# Side-chain substitutions in a minibinder against a bacterial flavoprotein

The target was a bacterial DNA/pantothenate metabolism flavoprotein C-terminal domain-containing protein.

Target sequence: MNGLKVLITSGGTREPIDGVRVITNSSTGATGATIADVFARDGAEVFLVCAESALKPTESSVVQHTFVTANDLDTACQKILANHDIDMIVHAAAVSDFVVGSVAIDGVTHIAPLAMKLPSSAALSIHLRPGKKILPHLKGYSRHRAVRLVGFKLTDGASEVEVQRAIQSVLTSGADWVVHNDLQTINTHRASVWASDGSVVQCSSLDHLARHLVRLGDDARQPS

Starting binder sequence: LSSDVAEIEPYLDEDGEMHVTIHYNGGDLEIESSDSDSNDPLIITVEGVVFDVYRSDFTPRES

In silico complex, binder last:
Amino acid sequence: MNGLKVLITSGGTREPIDGVRVITNSSTGATGATIADVFARDGAEVFLVCAESALKPTESSVVQHTFVTANDLDTACQKILANHDIDMIVHAAAVSDFVVGSVAIDGVTHIAPLAMKLPSSAALSIHLRPGKKILPHLKGYSRHRAVRLVGFKLTDGASEVEVQRAIQSVLTSGADWVVHNDLQTINTHRASVWASDGSVVQCSSLDHLARHLVRLGDDARQPS
Amino acid sequence: LSSDVAEIEPYLDEDGEMHVTIHYNGGDLEIESSDSDSNDPLIITVEGVVFDVYRSDFTPRES
């Protein structure tokens, strides 16, 4: 029986400002690493594109690629999706809204990243360019037409209306399912998985979430 | 956006492009962006004081 082929992205992008400081994202990559291990233990062929600093899976069968910037992540995804029939994409990486265009120190503009250390007392001005949204492009990179896409959304004490808007935004971007976490409840309700048809599955742990995603991938791959 | 440790000035330049100016007297400076698929803020932390900078906070500078 042929195993599922899955692409997992994990960890946060880093967009340099100078040789030390970066615009970062708060993802440790723990979720992506666990999902990769559970898929691999179930017999899936796993391609993981993870931040250099992210927590790594323990299963040696996981094929790993690293990224630093959002552009690195995007390039790695394009390459994998063009060269393999990926059944499911699990896009757990946190991608910066912004990239750094230029930096001004006390009115003097420099091209980012700065070649010098930031002074201890300064007026620092950062030109913020919109980052490329990766999620809406992922299915289009895939040579496998039936690829399924899982998006992630983290909120912090969001109202029901805010959650529904956030989920809908991710679904509208092309996700078939959205994994939702809220920082205020993550220790009691690990995650919920929202489908485009409005159905919701509650997951009590990260292991439960990972096993549910395996089930979704297996069900979606089956011939009609 | 102000506190005793910093003043954060988001603005749009004459071309409508986003800038953020950070006035601080040294110390730890961290900048965190959220997922590109959301309206979550840019988070700037200066000496442990957190500033949330939303896209709506970027307005034209008065000359």
């Amino acid at each position: 029986m042929n195993g599922l082929k899955v692409l997992i992205t994990s960890g946060g992008t880093r967009e340099p400002i100078d040789g030390v400081r970066v615009i970062t994202n708060s993802s440790t990559g723990a979720t992506g690493a666990t999902i990769a291990d559970v898929f691999a233990r179930d017999g899936a062929e796993v391609f993981l594109v993870c931040a250099e600093s992210a927590l790594k899976p323990t299963e040696s069968s996981v094929v790993q690629h690293t990224f630093v910037t959002a552009n690195d992540l995007d390039t790695a995804c394009q390459k994998i999706l063009a060269n393999h029939d990926i059944d499911m994409i699990v896009h757990a990486a946190a991608v910066s809204d912004f990239v750094v265009g230029s930096v001004a120190i006390d009115g003097v503009t420099h091209i980012a990243p700065l070649a010098m250390k930031l002074p201890s007392s300064a007026a620092l001005s950062i030109h913020l360019r919109p980052g490329k949204k990766i999620l809406p492009h992922l299915k289009g990179y895939s040579r496998h037409r039936a690829v399924r896409l899982v998006g992630f959304k983290l909120t912090d004490g969001a109202s029901e209306v805010e959650v529904q808007r956030a989920i809908q935004s991710v679904l509208t971007s092309g996700a078939d399912w959205v994994v939702h976490n809220d920082l205020q409840t993550i220790n009691t309700h690990r995650a919920s998985v929202w489908a485009s048809d409005g159905s919701v599955v509650q997951c009590s742990s990260l292991d439960h979430l990972a096993r549910h995603l395996v089930r979704l991938g297996d069900d979606a791959r089956q011939p009609s | 956006l102000s506190s005793d440790v910093a003043e954060i000035e988001p603005y749009l330049d004459e071309d409508g492009e986003m800038h953020v100016t950070i006035h601080y007297n040294g110390g730890d400076l961290e900048i965190e962006s959220s997922d590109s698929d959301s309206n979550d803020p840019l988070i700037i932390t200066v000496e442990g004081v957190v500033f949330d900078v939303y896209r709506s906070d970027f307005t034209p500078r008065e000359s």

All structures and binding outcomes here were computed, and none was checked by experiment.

## 1. Y24F

With Y24F, the binder was predicted to hold the target far more loosely than the parent sequence, the best design so far. Binder Y24, in strand 3, had made a backbone hydrogen bond with target A122, whereas the variant could not be placed reliably. That contact did not explain why removing a hydroxyl mattered, and tyrosine stayed.

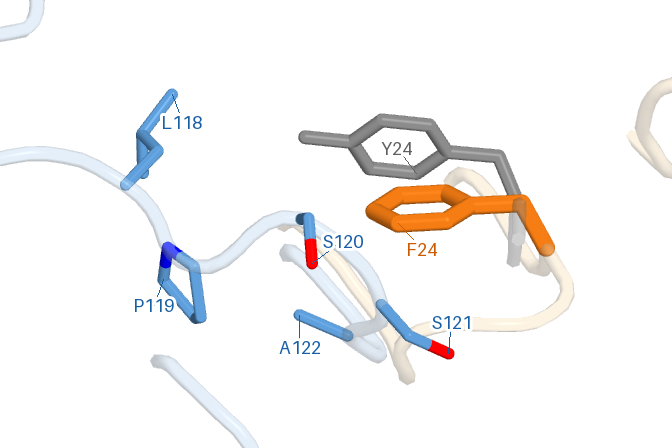
Y24F overlaid on the parent pose near target S120, S121 and A122, with the old side chain gray, the new one orange and target residues blue. These views use one predicted model apiece and draw its polar contacts as dashes; the discussion ignores those that don't recur across predictions.

## 2. E17H

The E17H variant was expected to bind far less avidly than the parent sequence. Binder E17, also in strand 3, had formed a hydrogen bond with target H127 and a salt bridge with target R129. Histidine gave no dependable complex, plausibly because the negative charge was gone.

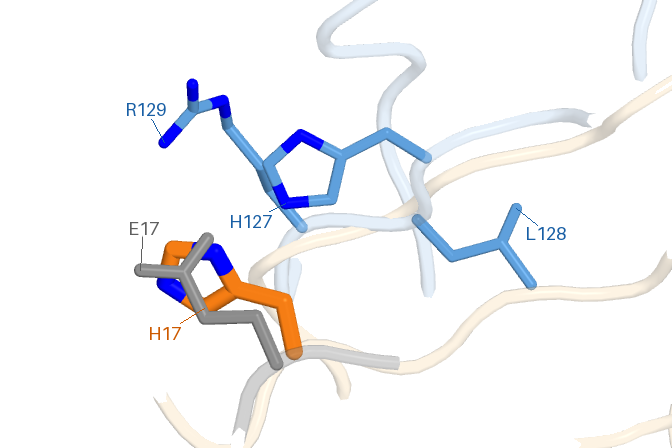
E17H overlaid on the parent pose beside target H127, L128 and R129.

## 3. S33L

Following S33L, predicted binding was much worse. Binder loop residue S33 had hydrogen-bonded to target T24 and N25 through its backbone, and to target S96 and D97 through its hydroxyl. Leucine's bulkier side chain cannot form such bonds, which may be why no convincing binding mode emerged.

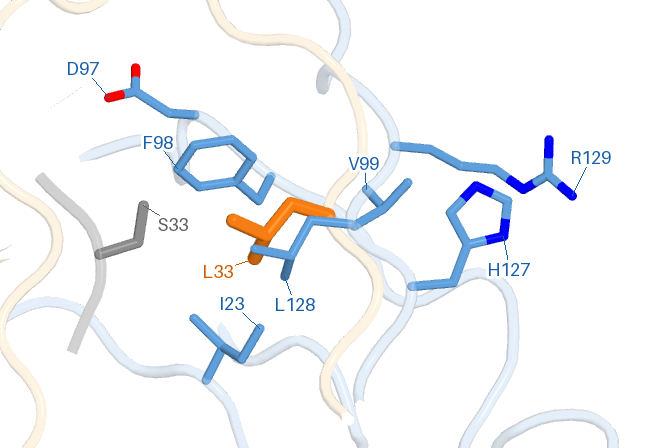
S33L overlaid on the parent pose near target I23, D97 and F98.

## 4. G26S

Computationally, the G26S binder compared very unfavorably with the parent sequence. Binder G26, in a loop, had shared a backbone hydrogen bond with target S120, and the variant's placement was uncertain. The loop perhaps needed a backbone shape that glycine adopts most easily. The starting sequence remained the parent.

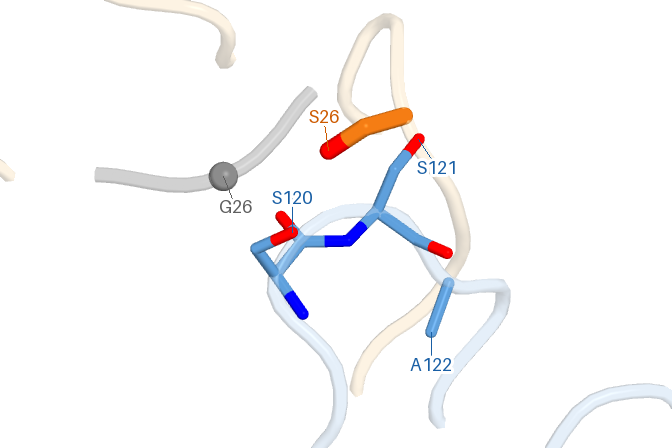
G26S overlaid on the parent pose beside target S120, S121 and A122.

## 5. H19Y

Once H19Y was introduced, the modelled binder held the target more tightly, and it became the parent sequence. Tyrosine in strand 3 rested against target H127, as histidine had. Elsewhere, binder Y24 gained a hydrogen bond to target R21, while binder E17 lost its packing against target H127 and binder G26 its bond to target S120. The benefit may therefore have been indirect.

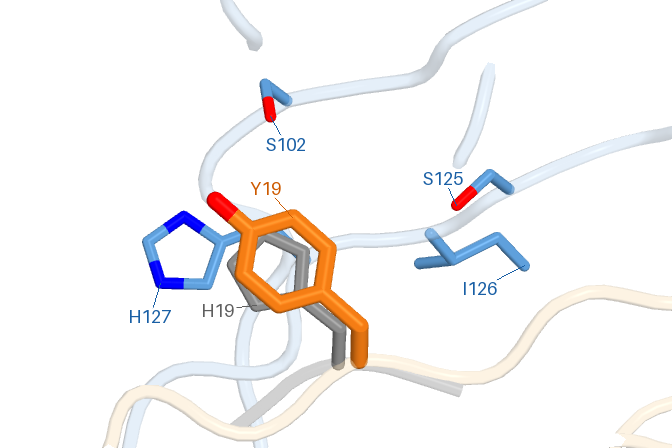
H19Y with target S125, I126 and H127.

## 6. T21L

The T21L variant was predicted to bind less avidly than the parent sequence and was set aside. In strand 3, leucine still touched target S125 but lacked threonine's hydrogen bond to it, and binder V20 lost contact with target L128. This suggested that a small polar side chain suited the site.

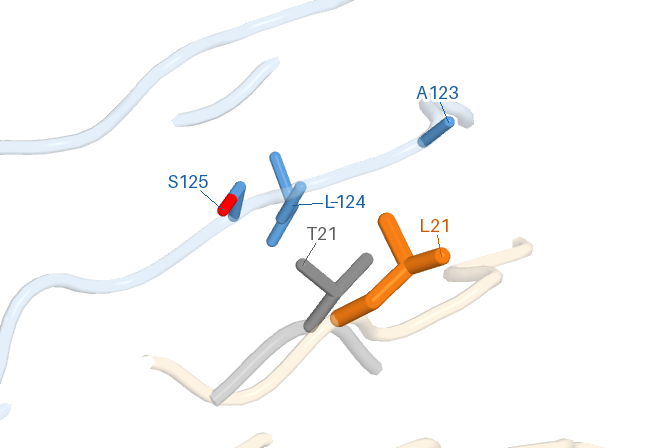
T21L with target A123, L124 and S125.

## 7. S33D

Following S33D, the target was predicted to be bound better, making H19Y+S33D the parent sequence. The loop aspartate kept hydrogen bonds to the backbones of target T24 and D97, gave up those to target N25 and S96, and added one to the backbone of target F98. It was tolerated despite the nearby negative charge of target D97.

The pose also shifted. Binder M18 and V20 lost their backbone bonds to target L128 and I126, while binder Y19 reached target R129 and P130, and binder V20 met target F98. The gain probably owed something to this repositioning of strand 3.

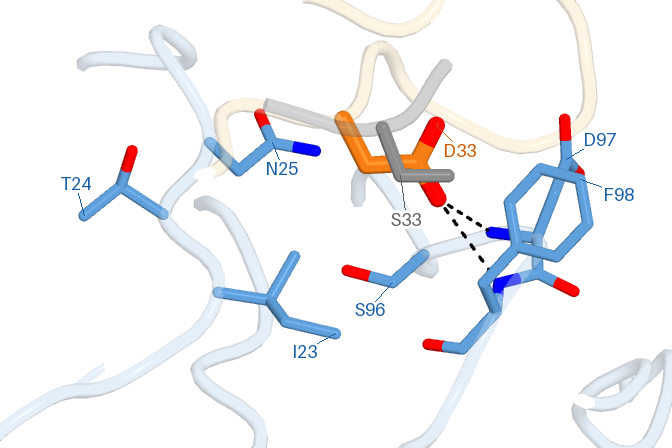
S33D with target T24, N25, S96, D97 and F98.

## 8. D40I

In the calculations, the D40I binder fared far worse than the parent sequence. Binder loop residue D40 had sat near the like-charged target D156, but isoleucine lay against target S121, A122 and A123 in a different pose. Any relief from repulsion was apparently outweighed by losing the earlier arrangement.

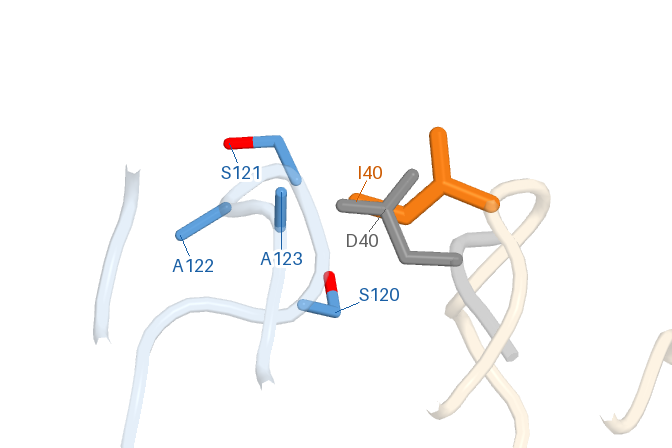
D40I near target S121, A122 and A123, with the parent binder overlaid on the variant's pose.

## 9. Y19H

With the reversion Y19H, the binder was predicted to bind about as before, and tyrosine was retained. Histidine preserved the contacts with target R129 and P130 and added a hydrogen bond to target H127, while binder T21 lost its own bond to that residue. These changes may have cancelled out in the shifted pose.

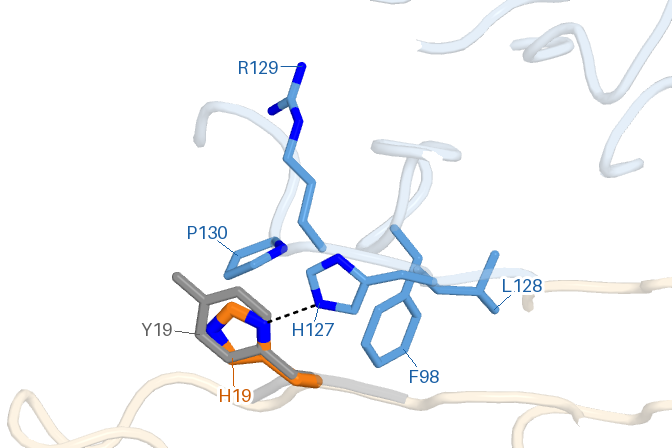
Y19H with target H127, R129 and P130.

## 10. I31Y

The I31Y variant was expected to bind much less avidly than the parent sequence. Binder I31, in strand 4, had nestled among target I17, I23 and L128 while its backbone bonded to target T24. Tyrosine lost the contacts with target I17 and T24, probably because its larger ring fitted this hydrophobic patch poorly. A new salt bridge between binder D35 and target K153 did not compensate.

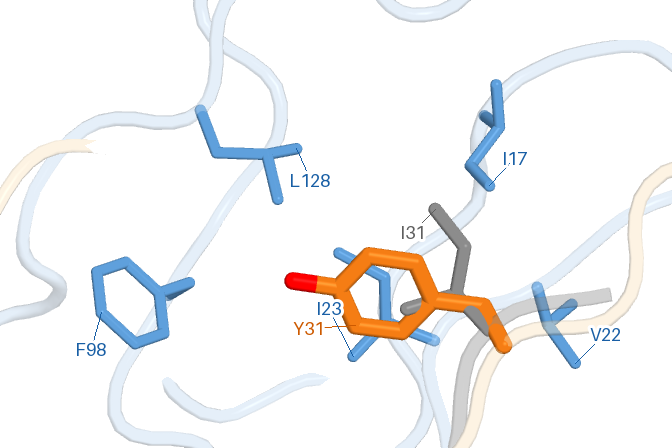
I31Y with target I17, I23 and L128.

## 11. G27N

Following G27N, computed binding was far worse. This loop position exchanged a backbone hydrogen bond with target S120 for one to target R21. The pose moved, separating binder Y19 from target R129 and P130, and binder V20 from target F98. Glycine's flexibility may have helped keep strand 3 seated.

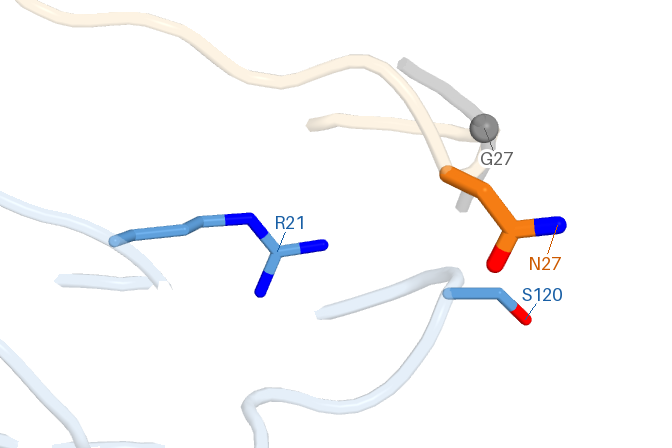
G27N near target R21 and S120, with the parent binder overlaid on the variant's pose.

## 12. S34F

Computationally, the S34F binder compared favorably with the parent sequence and replaced it. Serine in this loop had only grazed target D97, whereas phenylalanine lay against both D97 and F98 of the target, probably burying more surface. Binder E17, I22 and D35 gained contacts with target P130, I126 and S26, respectively, although binder D33 lost its bond to the target F98 backbone.

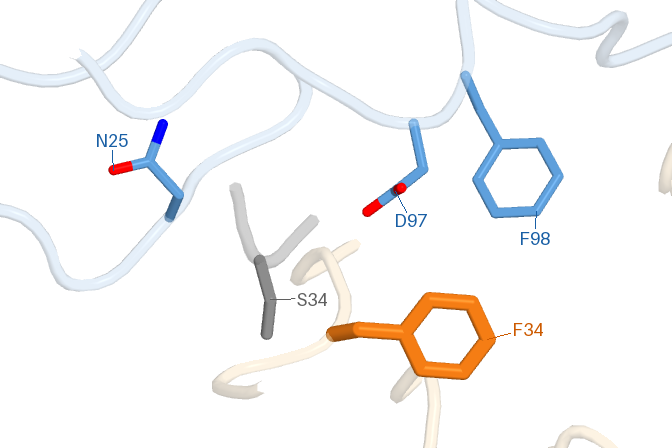
S34F with target N25, D97 and F98.

## 13. D33S

Once D33S restored the original serine, the binder was predicted to bind far more loosely. Aspartate had bonded to the backbones of target T24 and D97, but serine's backbone bonded to target R21 in a different pose. Aspartate seemed necessary to hold the loop in place alongside binder F34, and it stayed.

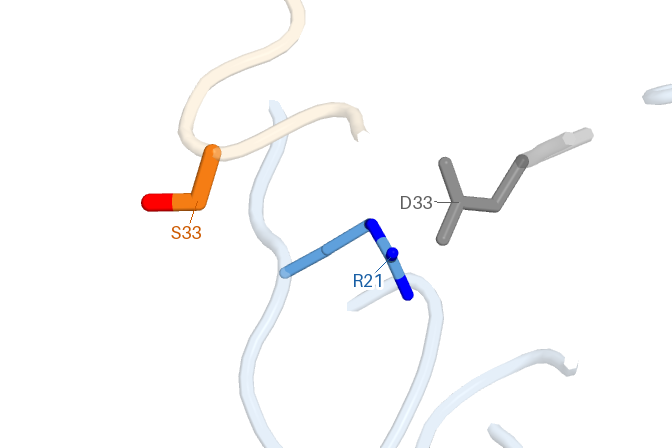
D33S near target R21, with the parent binder overlaid on the variant's pose.

## 14. E17W

The E17W variant was expected to bind far less avidly than the parent sequence. By this stage binder E17 leaned against target P130 and formed a salt bridge with target K133. Tryptophan yielded no trustworthy placement, which pointed, as histidine had, to a need for negative charge.

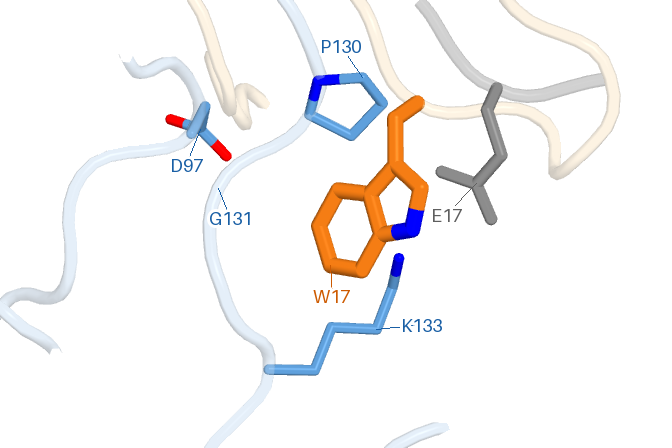
E17W overlaid on the parent pose near target P130 and K133.

## 15. Y19F

Following Y19F, the target was predicted to be bound about as well as by the parent sequence, which was kept. Phenylalanine met target R129 and P130 just as tyrosine had, implying that the ring did the work and the hydroxyl added little.

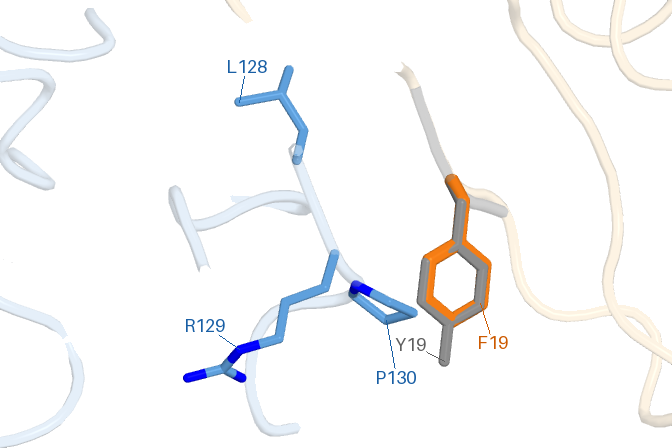
Y19F with target L128, R129 and P130.

## 16. F34L

In the calculations, the F34L binder compared very poorly with the parent sequence. Binder F34 had rested against target D97 and F98, but leucine left the complex poorly defined. Hydrophobicity alone was apparently insufficient, and the ring's flat shape or reach may have mattered.

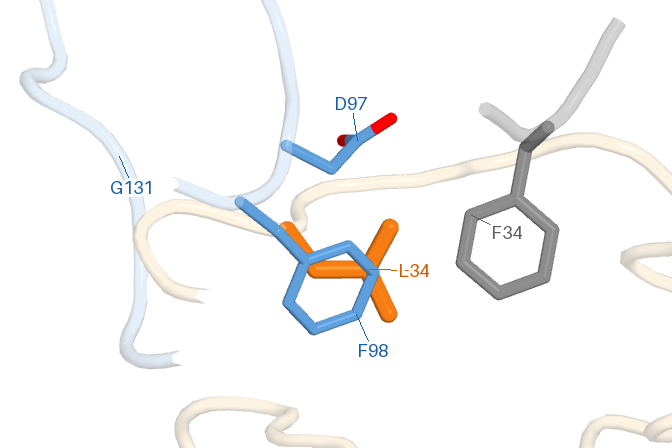
F34L overlaid on the parent pose beside target D97 and F98.

## 17. T21R

With T21R, modelled binding became far looser. Binder T21 had touched and hydrogen-bonded to target H127, while the variant found no reliable position. Arginine can also donate hydrogen bonds, so its length or charge was the likelier problem.

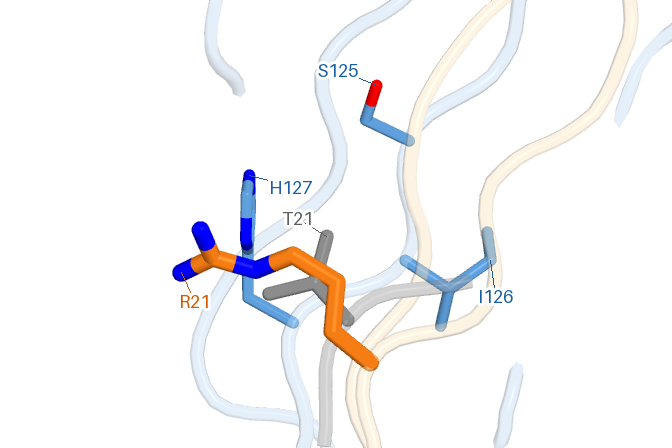
T21R overlaid on the parent pose beside target S125, I126 and H127.

## 18. D37W

The D37W variant was predicted to bind much less avidly than the parent sequence. Binder loop residue D37 had formed a salt bridge with target K153 and hydrogen bonds with the backbone of target L154. Tryptophan produced no credible complex, presumably because a bulky neutral ring could not replace the carboxylate.

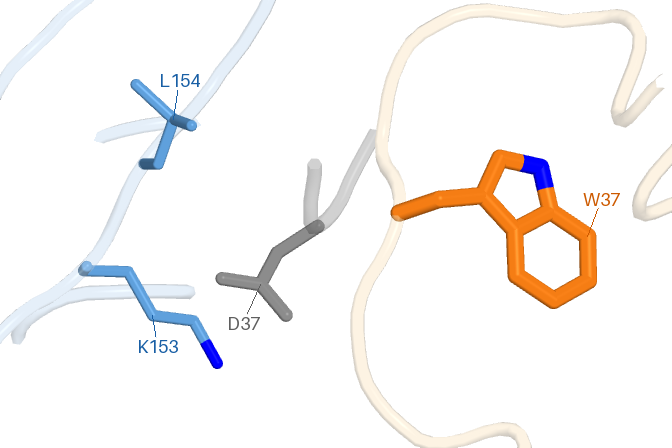
D37W overlaid on the parent pose beside target K153 and L154.

## What the predictions favored

The best design was H19Y+S33D+S34F. It was predicted to bind far better than the starting sequence, through a confidently modelled interface.

Final binder sequence: LSSDVAEIEPYLDEDGEMYVTIHYNGGDLEIEDFDSDSNDPLIITVEGVVFDVYRSDFTPRES

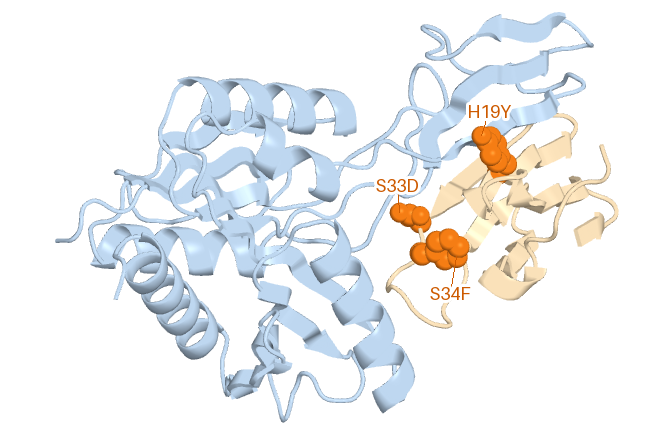
The final complex, with the target pale blue, the binder pale orange and the side chains changed by H19Y+S33D+S34F as orange spheres.

The predictions favored a binder whose strand 3 paired with a target strand, with binder V20, I22 and Y24 bonding through their backbones to target L128, I126 and L124. Along the binder strand, they preferred an acid at position 17 near target K133, a small polar threonine at 21, and tyrosine over phenylalanine at 24, though that comparison was made only in the starting pose. Position 19 was tolerant after the pose shifted, with histidine and phenylalanine each matching tyrosine.

Further along the binder, the preferred residues were a branched aliphatic isoleucine at 31 against the target's hydrophobic patch, aspartate at 33 bonding to the target D97 backbone, an aromatic ring at 34 against target F98, and aspartate at 37 beside target K153.

The predictions argued against replacing the binder's loop glycines at 26 and 27, removing its acids at 17, 33, 37 or 40, enlarging its side chains at 21 or 31, or exchanging its ring at 34 for leucine.